Target, a KEN domain-containing protein from Clupeocephala: MYYIISGGHHPFGKGIHCEVNIFQGKYTLEHVEDEVAKDLIEWMINEDPEKRPTVEDTLAHPYFWPEERRVEYLRKIGNEKEAENCRKAEPSLLHALDQCAEARSFTKWKSKMPPELMKKLDGKKKAYPDNTLGLLRFIRNLHEHYTEDADSVDILTMFPDLFGCVYKFAKKMEWNSRSSLKKLFHREDVR

Starting design, a 64-residue minibinder: MSDREFARKSASLMRALVALAPEYRDRIPDWIPVAEASIERTEDPERKRRLRRILEQLREIARQ

Backbone model:
């Protein structure tokens, strides 16, 4: 996509009309609620042509991930040590997650789950925290240990903003380069 | 992701890109030969179909 979209040239609108295009661009991008689309577009319009995505980078971007890969990503995030330790999370980590969620809140996520599922997975020992990190750990455990129940719960539909918020957070915190996660970004379209 | 869903998402992305950076519209005719070459060298059938959808979208924009 980089070679296809960028053309390797400085934008024609940088002269007299540049201010209007930049302002309109910023305005449109600020109103893009899909954080994943916003991330890819920001990359494609990078001022430095050498930092823009290639076609391979674009097709591998989470914007084009199938739902199964988005769920796999959430599972792997929930498998990280920080999520494993969700009940003792560092305040700065929780703040960073909250900032990436902005007006979206994942408190009360337990109320969106089927009650029978929550009786099975929550409250047997220590309850999951009623926050994003607790939700991520819950998703990991659901898919790792309760496979049949996991098939009946459509996480991406229940929490349509979760993937985008988590992706934004993980990118900001540089988690996506961790060995546990980076393979999802270099996966060939064959797989 | 189905081919239909991919087509929808790629079209949405292209429209957003041109709206944010109108100069890319003038570059689209130059991108068509690059996309054609990418399609030819791609072996995976699914990736090839997706590249063809992108090419169709580029051609559609170029006709405007």
């Amino acid at each position: 996509m980089y070679y296809i979209i960028s053309g390797g040239h400085h934008p024609f609108g940088k002269g007299i009309h540049c201010e209007v295009n930049i302002f309109q661009g910023k305005y449109t991008l600020e109103h893009v609620e899909d954080e994943v689309a916003k991330d890819l577009i920001e990359w494609m319009i990078n001022e430095d042509p050498e930092k823009r995505p290639t076609v391979e980078d674009t097709l591998a971007h989470p914007y084009f991930w199938p739902e199964e890969r988005r769920v796999e990503y959430l599972r792997k995030i929930g498998n990280e040590k920080e999520a494993e330790n969700c009940r003792k999370a560092e305040p700065s980590l929780l703040h960073a997650l909250d900032q990436c969620a902005e007006a979206r809140s994942f408190t009360k996520w337990k109320s969106k789950m089927p009650p029978e599922l929550m009786k099975k997975l929550d409250g047997k020992k220590k309850a999951y925290p009623d926050n994003t990190l607790g939700l991520l750990r819950f998703i990991r455990n659901l898919h790792e240990h309760y496979t049949e129940d996991a098939d009946s719960v459509d996480i991406l539909t229940m929490f349509p903003d979760l993937f985008g918020c988590v992706y934004k957070f993980a990118k900001k915190m540089e988690w996506n380069s961790r060995s546990s996660l980076k393979k999802l970004f270099h996966r060939e379209d064959v797989r | 992701m189905s081919d239909r869903e991919f087509a929808r998402k790629s079209a949405s992305l292209m429209r957003a890109l041109v709206a944010l950076a109108p100069e890319y519209r003038d570059r689209i005719p130059d991108w068509i030969p690059v996309a054609e070459a990418s399609i030819e060298r791609t072996e995976d059938p699914e990736r090839k179909r997706r590249l063809r959808r992108i090419l169709e979208q580029l051609r559609e924009i170029a006709r405007q």

The site is largely helical and hydrophobic, built around target Leu40, Ile41, Met44, Ile45, Leu59, Tyr63 and Phe64. The binder meets it mainly with the first of its three helices.

None of these binders has been made or assayed, so all structures and outcomes are computed. Each step edits the incumbent, the best design so far.

## Step 1: Leu17

The edit is glutamate in place of Leu17, a helix 1 residue resting on target Met44. The model suggests that affinity ends up lower, so leucine stays. The pose shifts, and the glutamate hydrogen-bonds to the backbone of target Met1. That bond probably does not repay the lost hydrophobic contact.

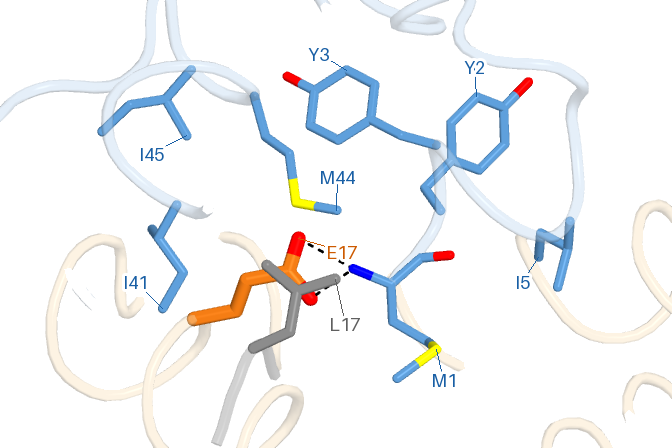
Glutamate (orange) in place of Leu17 (gray), with target residues including Met1 and Met44 in blue. These views use one predicted model apiece and draw its polar contacts as dashes; some don't hold up in repeat predictions, and the text doesn't count them.

## Step 2: Lys9

Isoleucine goes in place of Lys9, which hydrogen-bonds with target Tyr63, lies against Tyr63 and Phe64, and sits near the like-charged Arg70. Predicted affinity falls sharply, and the edit is dropped. The variant cannot be placed reliably on the target. Isoleucine's side chain cannot hydrogen-bond, which may outweigh any relief from charge repulsion.

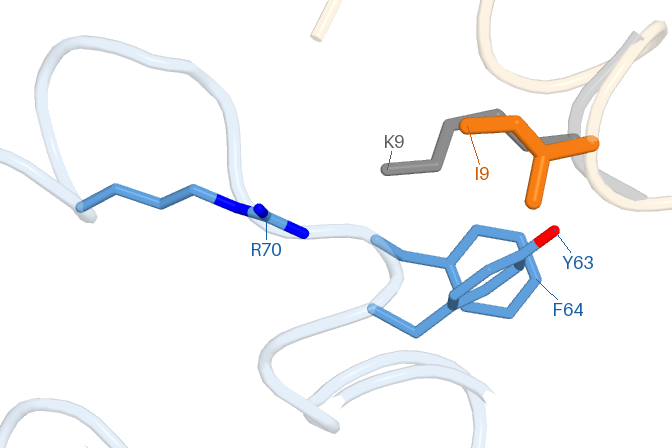
Isoleucine in place of Lys9, overlaid on the earlier pose beside target Tyr63, Phe64 and Arg70.

## Step 3: Leu20

This step puts methionine in place of Leu20, which contacts target Thr28 from helix 1. Binding is predicted to be about unchanged, and the incumbent stands. In a shifted pose, methionine reaches target Ile41, while binder Leu13 and Leu17 leave target Met44. Gains and losses may cancel.

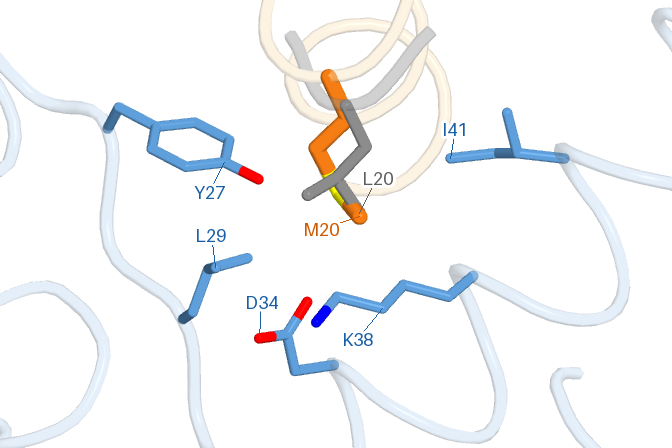
Methionine in place of Leu20 near target Tyr27, Leu29 and Ile41, with the old binder overlaid on the new pose.

## Step 4: Ala35

The edit is threonine in place of Ala35, a helix 2 residue with no consistent target contact. The modelled interaction gains strength, and the variant becomes the incumbent. Threonine only grazes target Val55, but the pose shifts and binder Leu20 meets target Tyr27. The benefit may come partly from this repositioning.

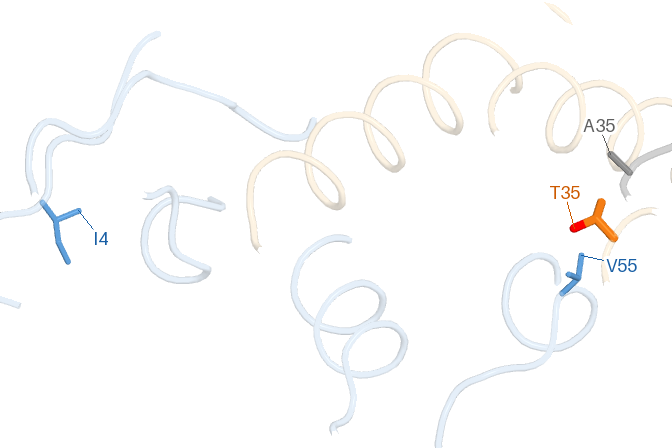
Threonine in place of Ala35, with target Ile4 and Val55.

## Step 5: Arg50

Leucine goes in place of Arg50, which forms a salt bridge from helix 3 to target Asp189. The model suggests lower affinity, so arginine stays. The pose moves and leucine finds no lasting partner. Losing the charge pair is the likely cost.

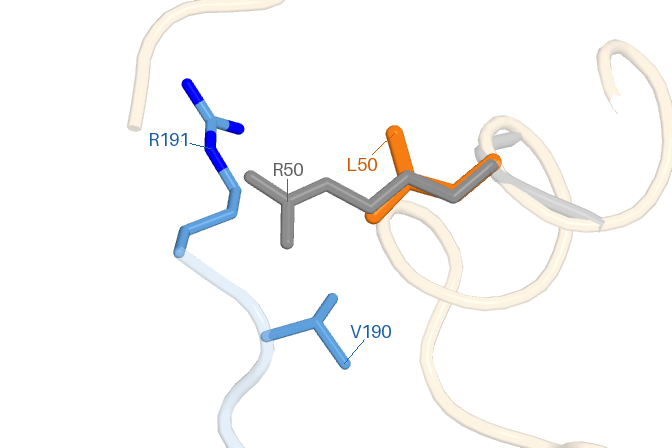
Leucine in place of Arg50 near target Val190 and Arg191, with the old binder overlaid on the new pose.

## Step 6: Leu13

This step puts tyrosine in place of Leu13, which nestles among target Leu40, Ile41, Met44, Tyr63 and Phe64. Computed affinity falls steeply, and the edit is discarded. Tyrosine keeps target Leu40 and Ile41 and adds Thr58, but loses the rest as the binder shifts. The hydrophobic pocket probably cannot accommodate a large ring with a polar tip.

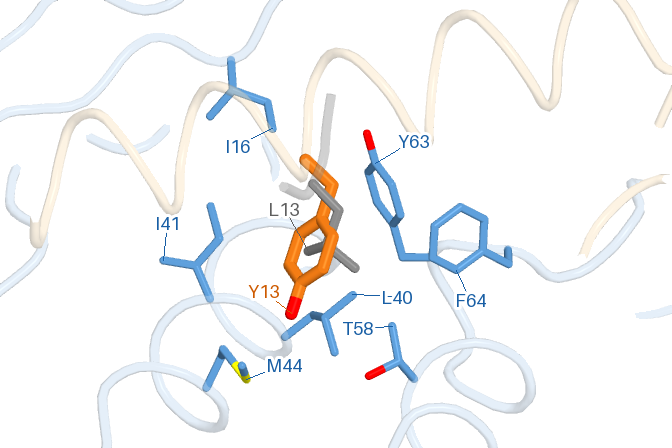
Tyrosine in place of Leu13, among target Leu40, Ile41, Met44, Thr58, Tyr63 and Phe64.

## Step 7: Ala16

The edit is glutamate in place of Ala16, which touches target Ile16 from helix 1. The variant is predicted to bind about as well as the incumbent and is not adopted. Glutamate leans on target Ile41 in a shifted pose, while binder Leu20 loses target Tyr27. This looks like an even trade.

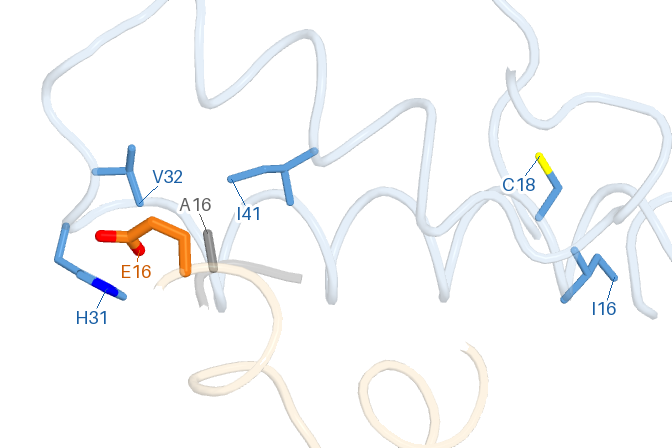
Glutamate in place of Ala16, with target Ile16, His31, Val32 and Ile41.

## Step 8: Met1

Tyrosine goes in place of Met1, which lies against target Phe64 at the binder's N-terminus. The modelled interaction loses strength, so methionine stays. The pose shifts, and tyrosine contacts target Phe64 and Pro66 and hydrogen-bonds to the Phe64 backbone. These added contacts do not explain the loss.

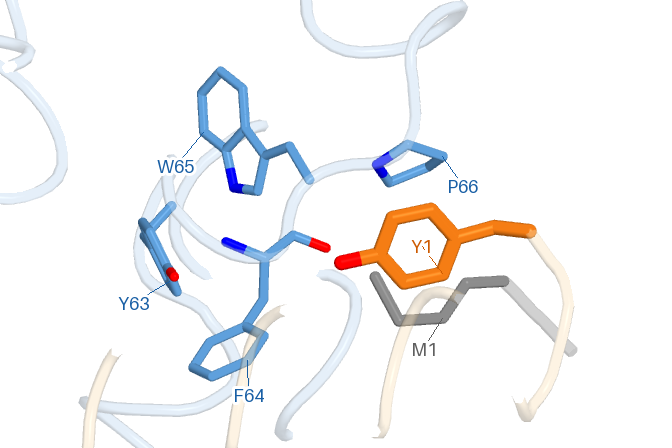
Tyrosine in place of Met1, with target Phe64, Trp65 and Pro66.

## Step 9: Met1

This step puts phenylalanine in place of Met1, the same neighbour of target Phe64. The model suggests that affinity is lower, and the incumbent stands. The ring spreads over target Phe64, Trp65 and Pro66. Since both aromatics fare worse, a flexible chain may suit this position, though the contacts do not show why.

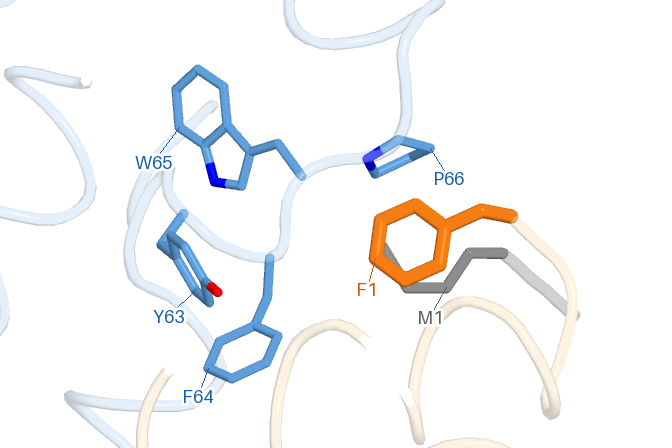
Phenylalanine in place of Met1, with target Phe64, Trp65 and Pro66.

## Step 10: Arg27

The edit is tyrosine in place of Arg27, a helix 2 residue close to the like charge of target Arg52. Predicted affinity roughly holds, and the edit is not kept. The tyrosine has no stable contact, and a shift separates binder Leu20 from target Tyr27. Any relief from repulsion seems small or offset.

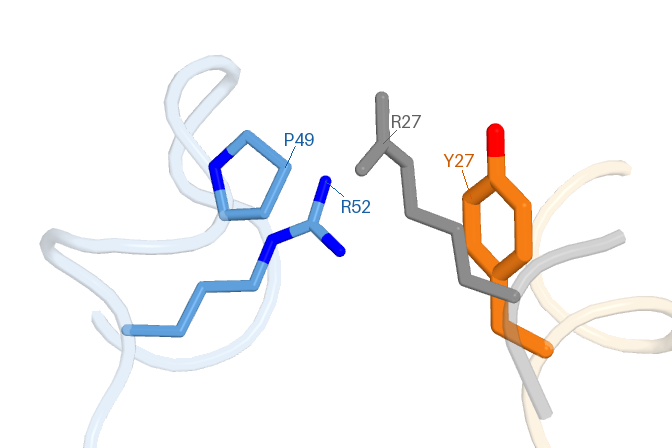
Tyrosine in place of Arg27, with target Pro49 and Arg52.

## Step 11: Phe6

Leucine goes in place of Phe6, whose ring spans target Leu59 and Phe64 from helix 1. The result is predicted to be a far poorer binder, so phenylalanine stays. Leucine reaches only target Phe64, and in the shifted pose binder Ser10 and Leu20 lose target Phe64 and Tyr27, respectively. Leucine is probably too small to bridge the patch.

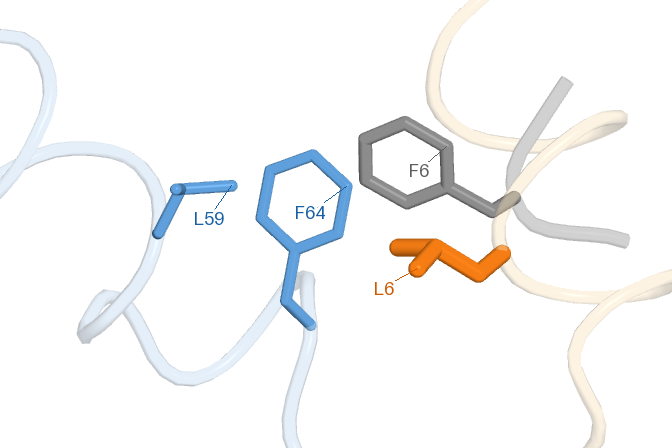
Leucine in place of Phe6, with target Leu59 and Phe64.

## Step 12: Lys9

Isoleucine goes in place of Lys9, now with Thr35 present and the lysine still hydrogen-bonded to target Tyr63. The modelled interaction loses much of its strength, and the edit is dropped. The binder adopts a different pose, with isoleucine touching Tyr63 but making no hydrogen bonds to it. This suggests that those bonds help position helix 1.

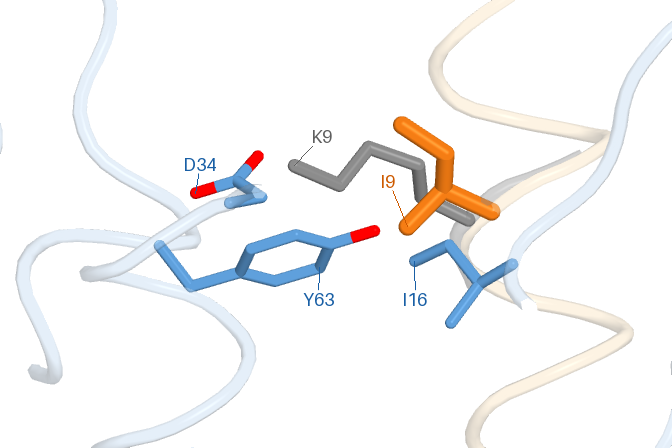
Isoleucine in place of Lys9 near target Ile16, Asp34 and Tyr63, with the old binder overlaid on the new pose.

## Step 13: Phe6

The edit is tyrosine in place of Phe6, adding a hydroxyl to the ring that covers target Leu59 and Phe64. The model suggests far lower affinity, and the incumbent stands. No dependable pose emerges, so the reason is tentative: burying a hydroxyl on this nonpolar patch may be costly.

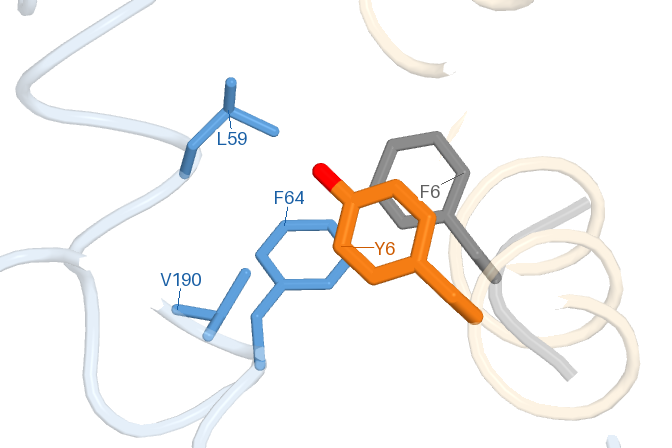
Tyrosine in place of Phe6, with target Leu59, Phe64 and Val190.

## Step 14: Leu20

This step puts isoleucine in place of Leu20, which now contacts target Tyr27, Thr28, Leu29 and Ile41. Predicted affinity rises, making this variant the incumbent. Isoleucine keeps the same partners, and binder Trp31 gains contact with target Thr54. Shape probably matters, since methionine, also hydrophobic, brings no gain in the starting design.

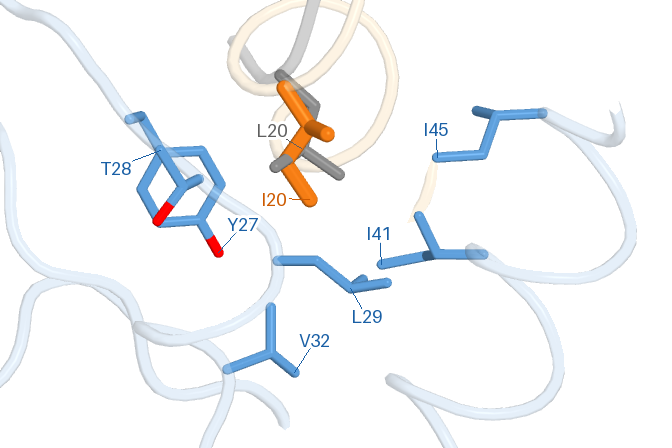
Isoleucine in place of Leu20, with target Tyr27, Thr28, Leu29 and Ile41.

## Step 15: Ser12

Arginine goes in place of Ser12, a helix 1 residue that brushes target Ile16 and Tyr63. The variant is predicted to bind far more weakly, so serine stays. Arginine only skims Tyr63, while binder Ile20 and Trp31 lose target Tyr27 and Thr54, respectively. A long, charged chain may disturb the fit, though these changes seem modest for so large a drop.

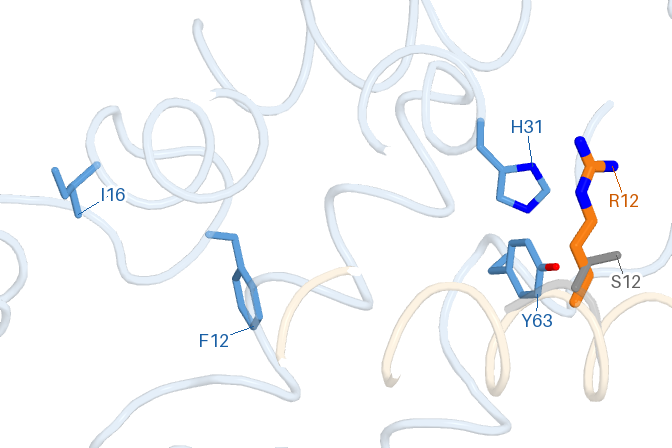
Arginine in place of Ser12, with target Phe12, Ile16, His31 and Tyr63.

## Step 16: Ile54

The edit is phenylalanine in place of Ile54, which just reaches target Leu59 from helix 3. The modelled interaction gains strength, and the edit is kept. The ring settles on target Val55 and Leu59, although binder Ser10 loses target Phe64. The larger side chain likely fills space that isoleucine leaves open.

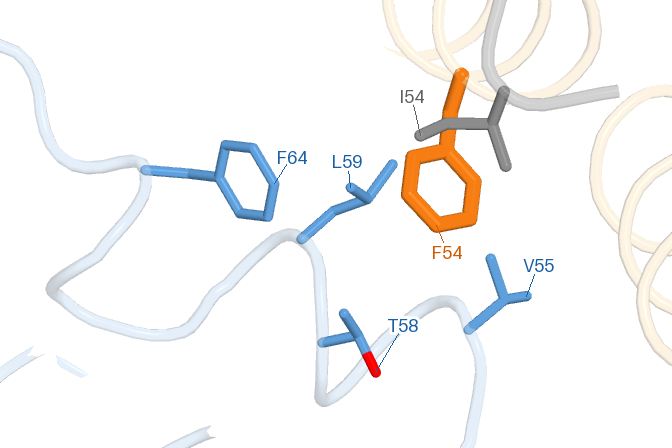
Phenylalanine in place of Ile54, with target Val55, Thr58, Leu59 and Phe64.

## The resulting design

The best design overall: MSDREFARKSASLMRALVAIAPEYRDRIPDWIPVTEASIERTEDPERKRRLRRFLEQLREIARQ

It carries Thr35, Ile20 and Phe54. Its interface is modelled with confidence, and it is predicted to bind far better than the starting design.

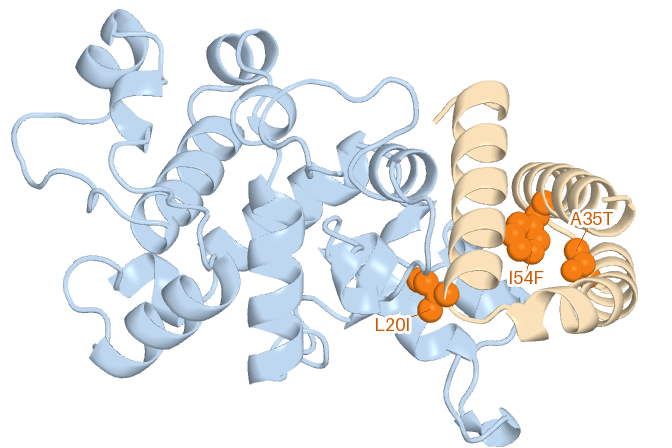
The whole final complex, with the target pale blue, the binder pale orange and the changed side chains as orange spheres.

## What the target wants

The predictions favor a helix 1 with Phe6 across target Leu59 and Phe64, Lys9 hydrogen-bonded to target Tyr63, Leu13 in the hydrophobic pocket, and Leu17 on target Met44. Around this core, they favor branched Ile20 against the target's Tyr27 to Leu29 loop, small Thr35 beside target Val55, and aromatic Phe54 over target Val55 and Leu59. Binder positions 16 and 27 tolerate the edits tried.

The predictions argue most strongly against tyrosine at binder position 6 or 13, leucine at 6, isoleucine at 9 and arginine at 12. They also disfavor a negative charge at 17, the aromatics tried at 1, and leucine in place of Arg50.